# An antibody Fv against a halobacterial DUF192 protein, edit by edit

We start with an antibody Fv that sits across several strands and neighbouring loops of its target, a DUF192 domain-containing protein from Halobacteria.

Target: MQLVHENRPIASTVEFADSFFEQSRGLMFRRSVPDDYALVFRFDEAERRSLHMLFVPFPIDALWIVDGEVTKHARLSGWTGLGWGTADTIVELPAGAADGVEEGDSVELVE

Starting design: VH: QITLKESGPTLVKPTQTLTLTCTVSGFSLTNSNVHWIRQPPGKALEWLGVIIEDGLKEYNAAFMSRLTITKDNSKNQVVLTMNNMDPVDTATYYCARNFDESMALAYWGQGTLVTVSS VL: DIQMTQSPSSLSASVGDRVTITCKASQDIYNELAWYQQKPGKAPKLLIYDATNRATGVPDRFSGSGYGTDFTFTISSLQPEDIATYFCQQHHGTPFTFGQGTKLEIK

Predicted complex (target, then binder):
């Protein structure tokens, strides 16, 4: 399974945070993630959603997505990052992995 | 219409605790974030902290030891508490809500001047 | 904390002039910068968010540019009602720090 932007894989190690506990934990308490990693949060409805970086000591790229289109792209600082956007899907990637992804772009899971 | 309004004492003595209430209207605290900012007379704005939609709080470390932000979603109120006030804490205090699409502060209360003196 | 260095600290210009204010961040903040206008006795008003986007109702003469550490705010043709103090703010990492401000006056 890959996360793809404009026919380019931006992550090939995709993990889903589908349960309440997985969504609450997110990336907290990890020291790092692989370069090709994505954590994907899926929700029933598009709503305004925050992302915080408490207990996440490394920076990330974050995408807020509605119906497969990016509504917000942010680089979140380790510990101090705080992001806000509208999403039915959120994707967290290592910092730099979403370079070139712009708001309005399509992003999809393949295979 | 989105509004925010700060209320509380305008004069506080040194060492006392300041309590300010931000009363909001036109939006729900369950899907929004409210920030506190202050501005000493003639000086730059200082970001104090935020309480986000799920109740998580982030504070400016310079104030963290004496600052508490809480909210009551059903009363549409966000409360700032700052202990051990000092004359240097004299400022206009604002509550603000960020924009729907960023953490930029789109909606501000009118502010309340708090003077700390004996 | 991310330091925001704003310049100039004050500026005097004539109606119709192009006005430019700069803001420099102590580290990369990408596009996460806002510009505010504050008139005496009033709360700040958001003009620009995410470095380049005008907030709703903000006139076209106000614009922002920049990415990374160096940002510019421009008033293309100064109007009398634009007398105010202007602030930048980074919203990349907490605490969301402000610049010291630029006081704009009309000659």
């Amino acid at each position: 399974m890959q996360l793809v932007h404009e026919n380019r894989p931006i992550a090939s190690t995709v993990e889903f945070a589908d349960s309440f506990f997985e969504q609450s934990r997110g990336l907290m308490f990890r020291r790092s993630v692989p370069d090709d990693y994505a954590l994907v949060f899926r929700f029933d409805e598009a709503e305004r959603r925050s992302l915080h970086m408490l207990f996440v000591p490394f920076p990330i790229d974050a995408l807020w997505i509605v119906d497969g289109e990016v509504t917000k792209h942010a680089r979140l600082s380790g510990w101090t990052g705080l992001g806000w956007g509208t999403a039915d899907t959120i994707v967290e990637l290592p910092a730099g992995a979403a370079d070139g992804v712009e708001e309005g772009d399509s992003v999809e899971l393949v295979e | 219409q989105i509004t925010l309004k700060e209320s509380g004492p305008t004069l506080v003595k040194p060492t006392q605790t300041l309590t300010l209430t931000c009363t909001v209207s036109g939006f729900s605290l369950t899907n929004s974030n409210v920030h506190w900012i202050r501005q000493p007379p003639g000086k730059a704005l200082e970001w104090l902290g935020v309480i986000i939609e799920d109740g998580l709080k982030e504070y400016n470390a310079a104030f963290m030891s004496r600052l508490t932000i809480t909210k009551d979603n059903s009363k549409n109120q966000v409360v700032l508490t700052m202990n051990n006030m000092d004359p240097v804490d004299t400022a206009t205090y604002y509550c603000a809500r960020n924009f729907d699409e960023s953490m930029a502060l789109a909606y501000w209360g009118q502010g309340t001047l708090v003077t700390v003196s004996s | 904390d991310i330091q925001m260095t704003q310049s100039p600290s004050s500026l005097s210009a004539s109606v119709g002039d192009r006005v430019t204010i700069t803001c420099k961040a102590s580290q990369d903040i990408y596009n996460e910068l806002a510009w505010y206008q504050q008139k005496p006795g009033k709360a700040p008003k958001l003009l620009i968010y995410d470095a380049t986007n005008r907030a709703t109702g903000v006139p076209d003469r106000f614009s922002g540019s920049g990415y990374g550490t160096d940002f510019t705010f421009t008033i293309s043709s100064l109007q009398p009602e634009d007398i105010a103090t202007y602030f930048c703010q980074q919203h990349h990492g907490t605490p969301f720090t402000f610049g010291q401000g630029t006081k704009l006056e009309i000659k």

The structures and binding effects we discuss, however plausible, are predictions and have not been measured. Numbering runs sequentially along each chain, without an antibody numbering scheme.

The heavy-chain loops cover target Leu82 and Trp84 and reach along the stretch from Arg48 to Leu54. The light-chain loops meet target Lys72, Arg75, Ser77, Thr80 and Leu82. Each mutant is made from the best design so far, which I call the parent.

## Light-chain H91D

Light-chain His91, in CDR-L3, has no steady contact with the target. After H91D, the predicted interface is far less stable.

The mutant cannot be placed on the target reliably, so contacts offer no explanation. Perhaps the histidine supports the surrounding loops in a way a charged aspartate cannot.

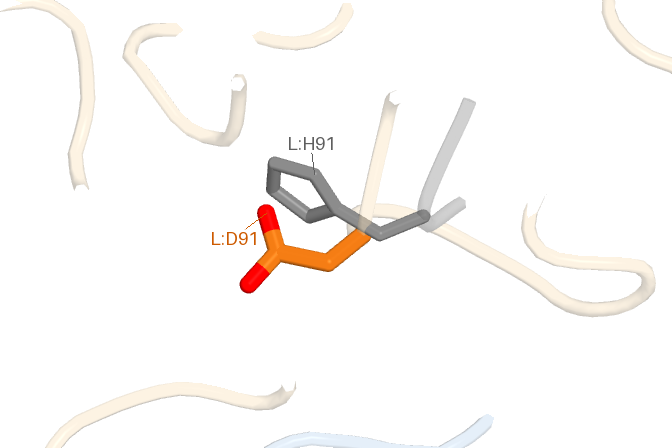
Light-chain H91D, with the old side chain gray and the new one orange; target residues, blue in other close-ups, are too distant to appear. Here and below, any dashes link polar atoms that lie close in one sampled model; only those that persist from model to model count as bonds in the text.

## Heavy-chain N31Y

Over in CDR-H1, heavy-chain Asn31 only grazes target Arg48 and Trp84. With N31Y, the binder is predicted to hold the target far less firmly.

Again, no trustworthy bound arrangement emerges. A rigid aromatic ring may be hard to accommodate here, but that is a guess.

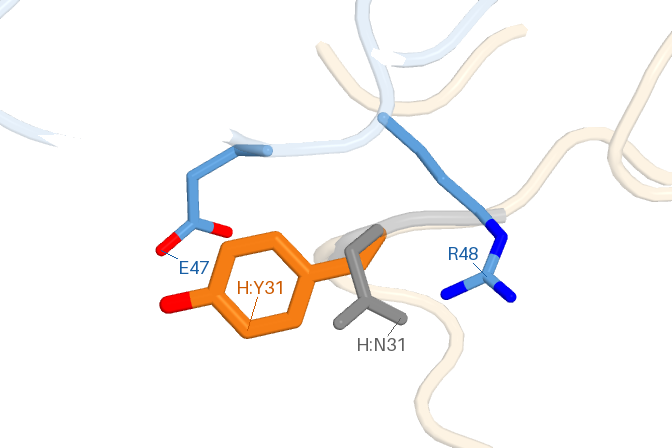
Heavy-chain N31Y beside target Glu47 and Arg48.

## Heavy-chain L56V

Heavy-chain Leu56, in CDR-H2, rests against target His52 and Leu54. We shorten it to valine, and the mutant outperforms the parent in the prediction.

Valine keeps only the contact with target His52. Nearby, though, heavy-chain Ile52 now meets target Ser50, and heavy-chain Glu58 meets target Leu54. The smaller side chain may let the whole loop settle closer. We carry L56V forward.

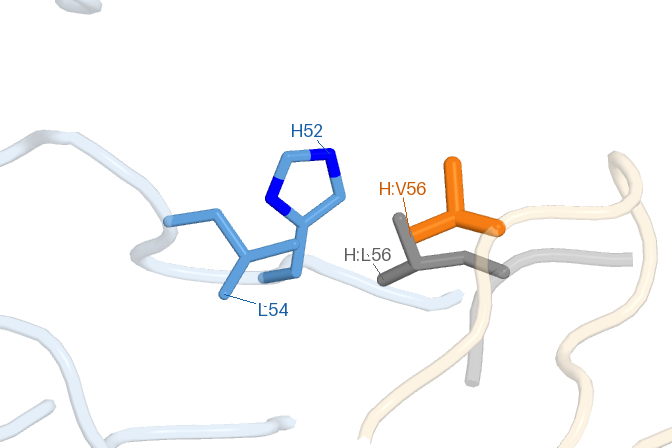
Heavy-chain L56V with target His52 and Leu54.

## Heavy-chain M103F

In CDR-H3, heavy-chain Met103 lies against target Leu82 and Trp84, and the edit makes it phenylalanine. My summary of the prediction: far worse.

There is no dependable model of this complex to inspect. Both residues are hydrophobic, so I suspect shape: methionine can bend into a space that a flat ring cannot.

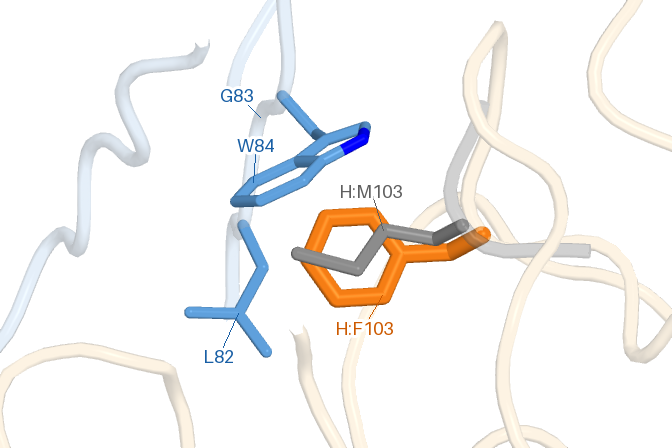
Heavy-chain M103F with target Leu82, Gly83 and Trp84.

## Heavy-chain S32N

Back in CDR-H1, heavy-chain Ser32 just brushes target Trp84. After S32N, the modelled interface is more stable.

Asparagine forms a hydrogen bond with target Arg48. Its amide reaches farther than the serine hydroxyl, which probably brings an acceptor within range of the arginine. This mutant becomes the parent.

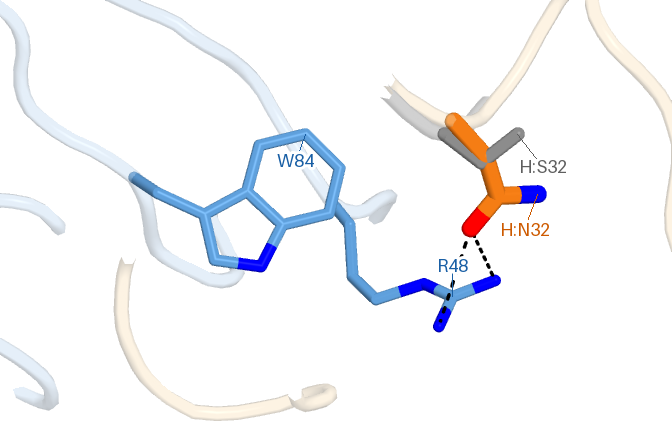
Heavy-chain S32N near target Arg48 and Trp84.

## Heavy-chain I52T and light-chain Y30R

Now a pair of edits. Heavy-chain Ile52, in CDR-H2, touches target Ser50 and Leu82, while light-chain Tyr30, in CDR-L1, leans on target Arg75. With I52T and Y30R, the binder is expected to hold about as firmly as before.

The threonine keeps target Ser50 but loses Leu82. The new arginine still lies against target Arg75, putting positive charges close together. Both changes look unfavourable, so the contacts do not explain the tie. The parent stays.

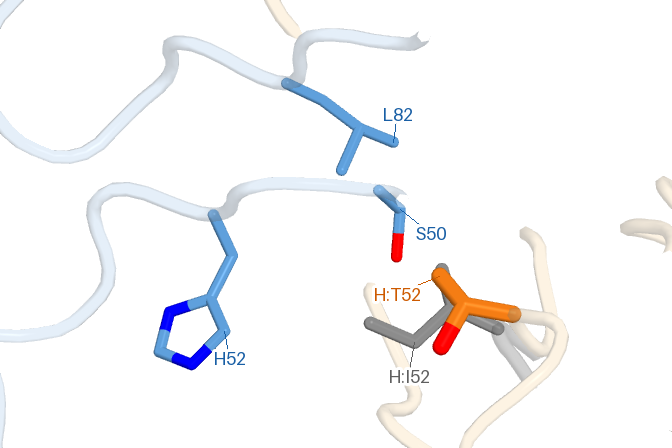
Heavy-chain I52T with target Ser50, His52 and Leu82.

## Heavy-chain E58L

Heavy-chain Glu58, in CDR-H2, sits against target Leu54. With leucine in its place, the binder is predicted to outperform the parent.

Leucine contacts both His52 and Leu54 of the target. A nonpolar side chain probably suits this patch better than a carboxylate, which is costly to pull out of water. Heavy-chain Glu53 also gains contact with target Arg49. We keep E58L.

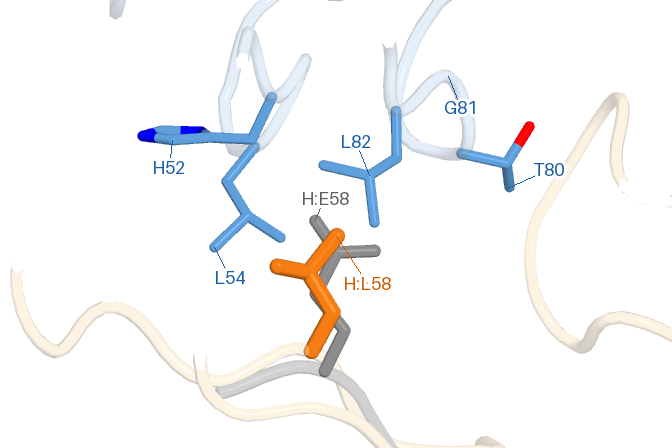
Heavy-chain E58L among target His52, Leu54, Thr80, Gly81 and Leu82.

## Heavy-chain N32E

We return to heavy-chain Asn32, hydrogen-bonded to target Arg48, and make it glutamate. In a word, the computed effect is neutral.

The hydrogen bond becomes a salt bridge, while heavy-chain Glu53 loses touch with target Arg49. The added attraction may be offset by that loss or by the cost of desolvating the charge. Asparagine stays.

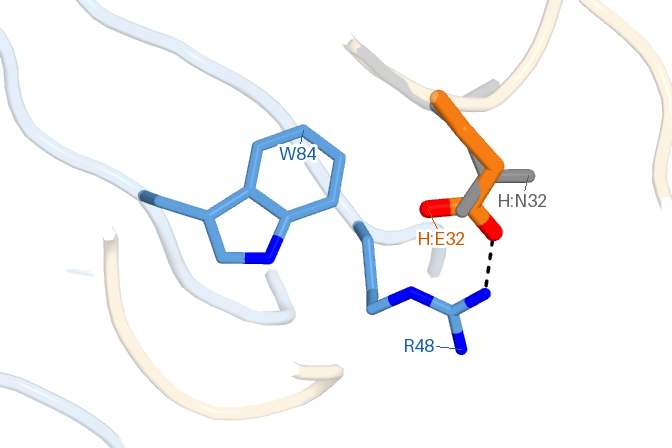
Heavy-chain N32E near target Arg48 and Trp84.

## Light-chain H92Y

Light-chain His92, in CDR-L3, hydrogen-bonds to Ser77 in a target loop. After H92Y, the predicted interface is less stable.

Tyrosine presses against target Arg75 and Ser77 without that bond, and heavy-chain Leu58 comes away from target His52. The added packing apparently does not repay these losses, and we keep histidine.

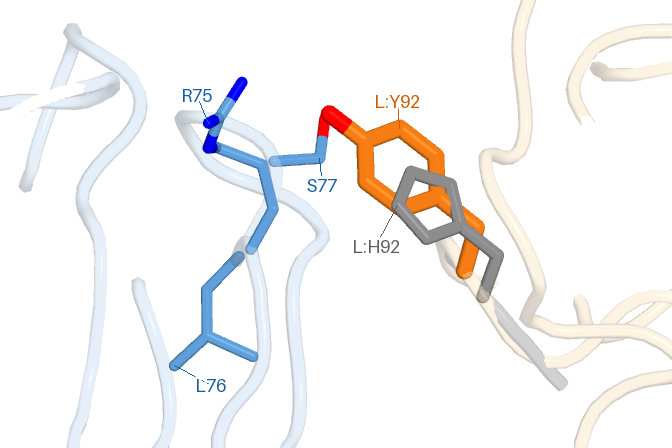
Light-chain H92Y beside target Arg75, Leu76 and Ser77.

## Heavy-chain I52M and light-chain Y30E

Here again are heavy-chain Ile52, on target Ser50 and Leu82, and light-chain Tyr30, on target Arg75. With I52M and Y30E, the modelled binder holds less firmly.

The glutamate stays against target Arg75 and hydrogen-bonds to its backbone, without forming a salt bridge. The methionine keeps target Leu82 but leaves Ser50. Heavy-chain Asn33 also loses a hydrogen bond to that serine, and heavy-chain Glu53 loses packing against target Arg49 and Ser50. Loosening along this strand may be the cause, though we cannot separate the edits.

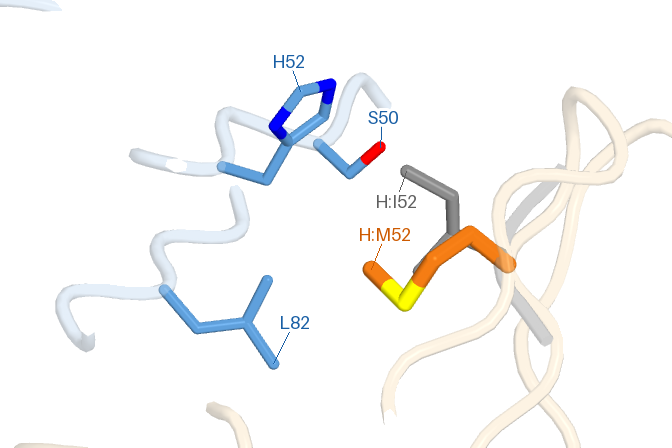
Heavy-chain I52M with target Ser50, His52 and Leu82.

## Heavy-chain N31V and N33Y

Both edits fall in CDR-H1. Heavy-chain Asn31 skims target Glu47, Arg48 and Trp84, while heavy-chain Asn33 hydrogen-bonds to target Ser50 and rests on Trp84. With valine and tyrosine respectively, the mutant is predicted to fall far short of the parent.

The valine hardly engages the target. The tyrosine still bonds to target Ser50 but leaves Trp84, and heavy-chain Ile52 loses target Ser50 and Leu82. Although heavy-chain Leu58 and Asn98 gain contacts, the ring may be displacing its neighbours. Either edit could contribute.

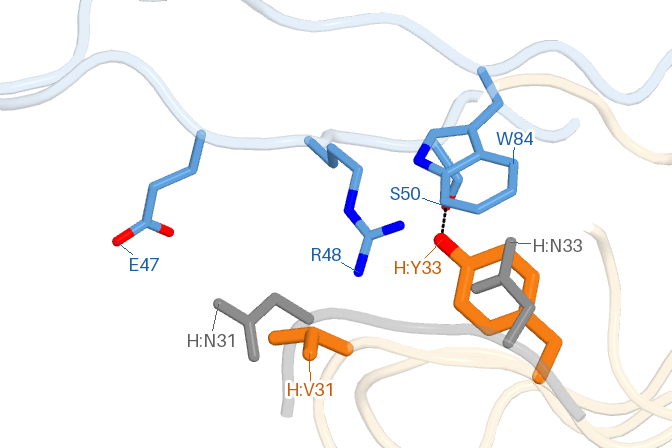
Heavy-chain N31V and N33Y with target Glu47, Arg48, Ser50 and Trp84.

## Heavy-chain I52V

This time heavy-chain Ile52, touching target Ser50 and Leu82, changes alone, to valine. My word for the prediction is neutral.

Valine keeps both partners, although heavy-chain Asn33 loses its hydrogen bond to target Ser50. The smaller branched side chain seems to do much the same job. The parent retains isoleucine.

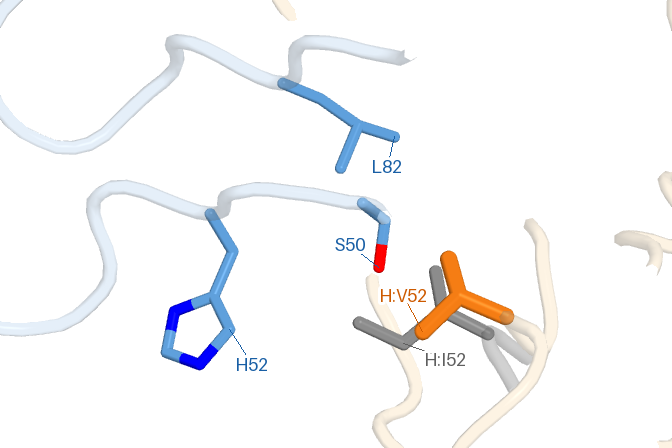
Heavy-chain I52V with target Ser50, His52 and Leu82.

## Heavy-chain N98H

Heavy-chain Asn98, in CDR-H3, makes only glancing contact with target Trp84. After N98H, the computed interface is less stable.

Histidine does settle against the tryptophan. However, the backbone hydrogen bond from heavy-chain Phe99 to target Trp84 disappears, as does the bond from heavy-chain Asn32 to target Arg48. Making room for the ring probably pulls these partners out of alignment.

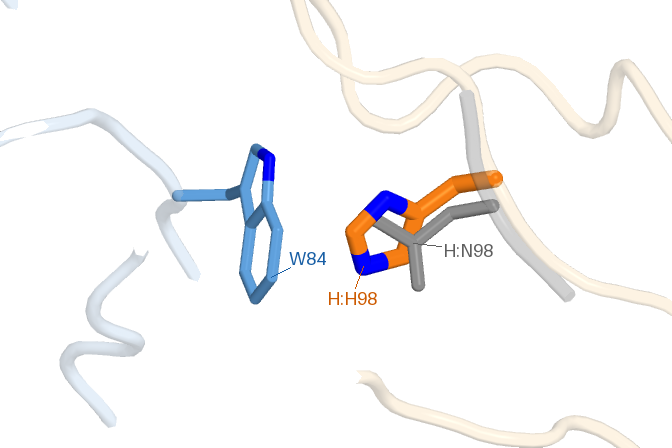
Heavy-chain N98H beside target Trp84.

## Heavy-chain D100G

Further along CDR-H3, heavy-chain Asp100 lies against target Arg48 in a salt bridge, and its backbone hydrogen-bonds to target Trp84. With D100G, the predicted hold on the target is weaker.

Glycine preserves the backbone bond but offers the arginine nothing, and heavy-chain Phe99 loses its own bond to target Trp84. Heavy-chain Glu101 picks up target Gly85 and Thr86, apparently too little to compensate for the missing charge pair and a more flexible loop.

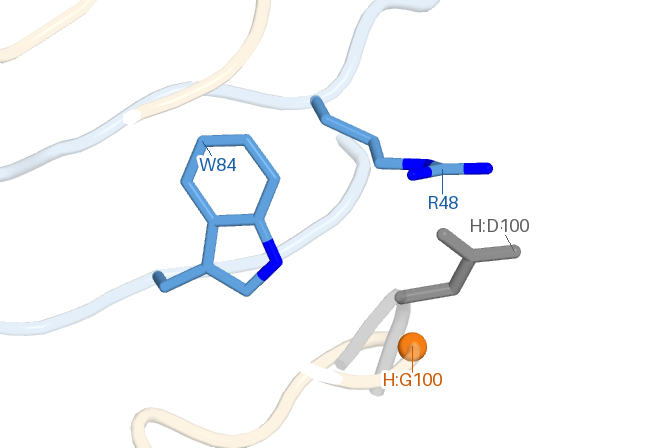
Heavy-chain D100G with target Arg48 and Trp84.

## Heavy-chain N33M and light-chain H92T

Heavy-chain Asn33 bonds to target Ser50 and touches Trp84, while light-chain His92 bonds to target Ser77. With N33M and H92T together, the modelled binder underperforms the parent.

The threonine hydrogen-bonds to target Ser77 through both side chain and backbone. The methionine contacts target Leu82 and Trp84 but gives up the Ser50 bond. Elsewhere, packing shifts toward target Leu82 and Trp84 and away from Arg49 and His52. That trade may be the cost, but neither edit is tested alone.

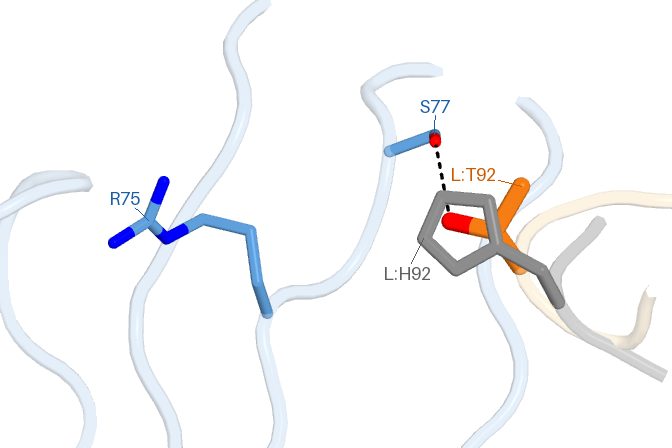
Light-chain H92T near target Arg75 and Ser77.

## Light-chain T94V

Light-chain Thr94, in CDR-L3, uses its backbone and its hydroxyl to hydrogen-bond with the backbone of target Thr80. After T94V, the interface is predicted to be about as stable as before.

The similarly shaped valine keeps the backbone bond and touches target Leu82, which plausibly makes up for the missing hydroxyl. We stay with threonine.

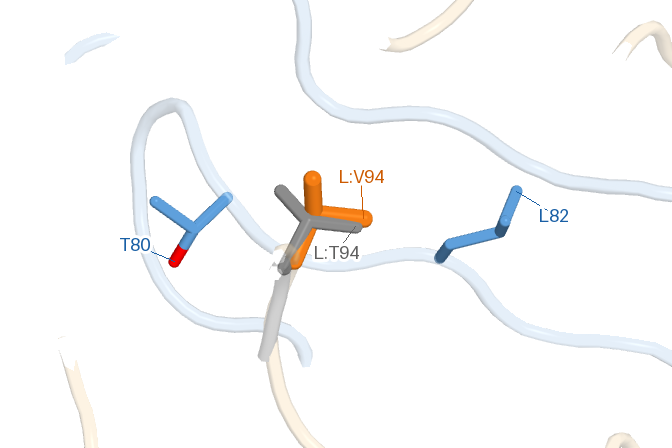
Light-chain T94V with target Thr80 and Leu82.

## Heavy-chain N31R and F99H

Heavy-chain Asn31, at the fringe of target Glu47, Arg48 and Trp84, becomes arginine. Heavy-chain Phe99, whose backbone bonds to target Trp84 from CDR-H3, becomes histidine. In a word, the prediction is better.

The arginine forms a salt bridge with target Glu47, and the histidine preserves the backbone bond. Heavy-chain Ile52 loses target Leu82, and heavy-chain Glu53 loses target Arg49. The new charge pair is an appealing explanation, but we cannot assign credit to one edit. Both go forward.

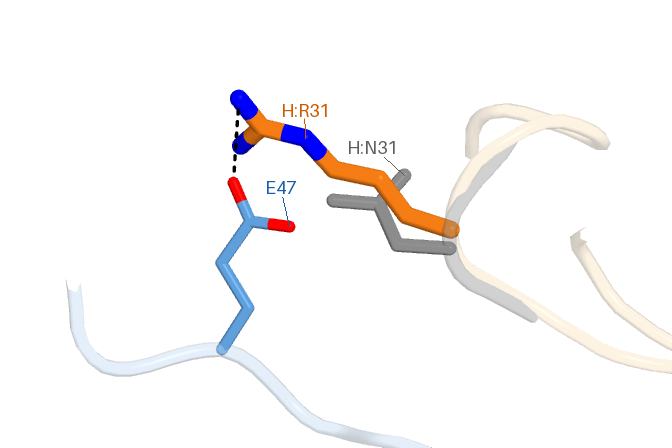
Heavy-chain N31R beside target Glu47.

## Heavy-chain R31K

Heavy-chain Arg31, paired with target Glu47, now becomes lysine. The binder is expected to hold about as firmly as the parent.

Lysine makes the salt bridge too, suggesting that either long, flexible, positive side chain serves here. Arginine stays.

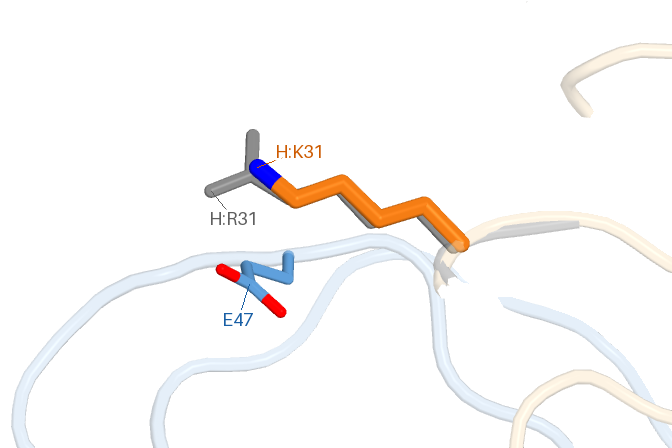
Heavy-chain R31K beside target Glu47.

## Heavy-chain N31R, S32N, L56V, E58L and F99H together

The best design overall carries these heavy-chain edits and an unchanged light chain. Its interface is modelled with confidence, and its predicted binding is far better than that of the starting design.

Final design: VH: QITLKESGPTLVKPTQTLTLTCTVSGFSLTRNNVHWIRQPPGKALEWLGVIIEDGVKLYNAAFMSRLTITKDNSKNQVVLTMNNMDPVDTATYYCARNHDESMALAYWGQGTLVTVSS VL: DIQMTQSPSSLSASVGDRVTITCKASQDIYNELAWYQQKPGKAPKLLIYDATNRATGVPDRFSGSGYGTDFTFTISSLQPEDIATYFCQQHHGTPFTFGQGTKLEIK

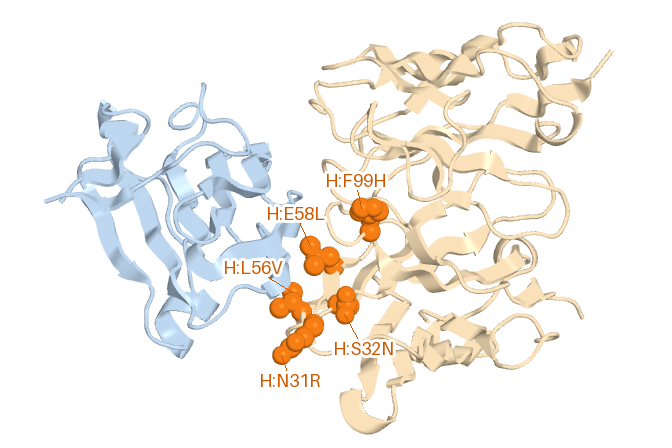
The final complex, with the target pale blue, the binder pale orange and side chains that differ from the start as orange spheres.

## What this target wants

Around target Leu82 and Trp84, the predictions favor closely fitted packing from flexible heavy-chain Met103, compact heavy-chain Asn33 and light-chain Phe96, supported by backbone hydrogen bonds from heavy-chain positions 99 and 100. Beside target His52 and Leu54, they favor aliphatic side chains: valine at heavy-chain 56 and leucine at 58. Isoleucine or valine serves at heavy-chain 52.

Along the polar strand, they favor complementary partners. Target Arg48 takes heavy-chain Asp100 and an acceptor, asparagine or glutamate, at heavy-chain 32. Target Ser50 takes heavy-chain Asn33 and Glu53. Target Glu47 pairs with arginine or lysine at heavy-chain 31, although that gain is seen only alongside F99H.

On the light-chain side, the favored design keeps His92 bonded to target Ser77 and the backbone of light-chain 94 bonded to target Thr80. Light-chain Asp50 pairs with target Lys72, a contact no mutant tests.

The predictions argue against phenylalanine at heavy-chain 103, tyrosine at heavy-chain 31 or light-chain 92, histidine at heavy-chain 98, glycine at heavy-chain 100 and aspartate at light-chain 91. Be wary of added bulk that costs existing hydrogen bonds, and do not assume that a residue with little target contact is free to change.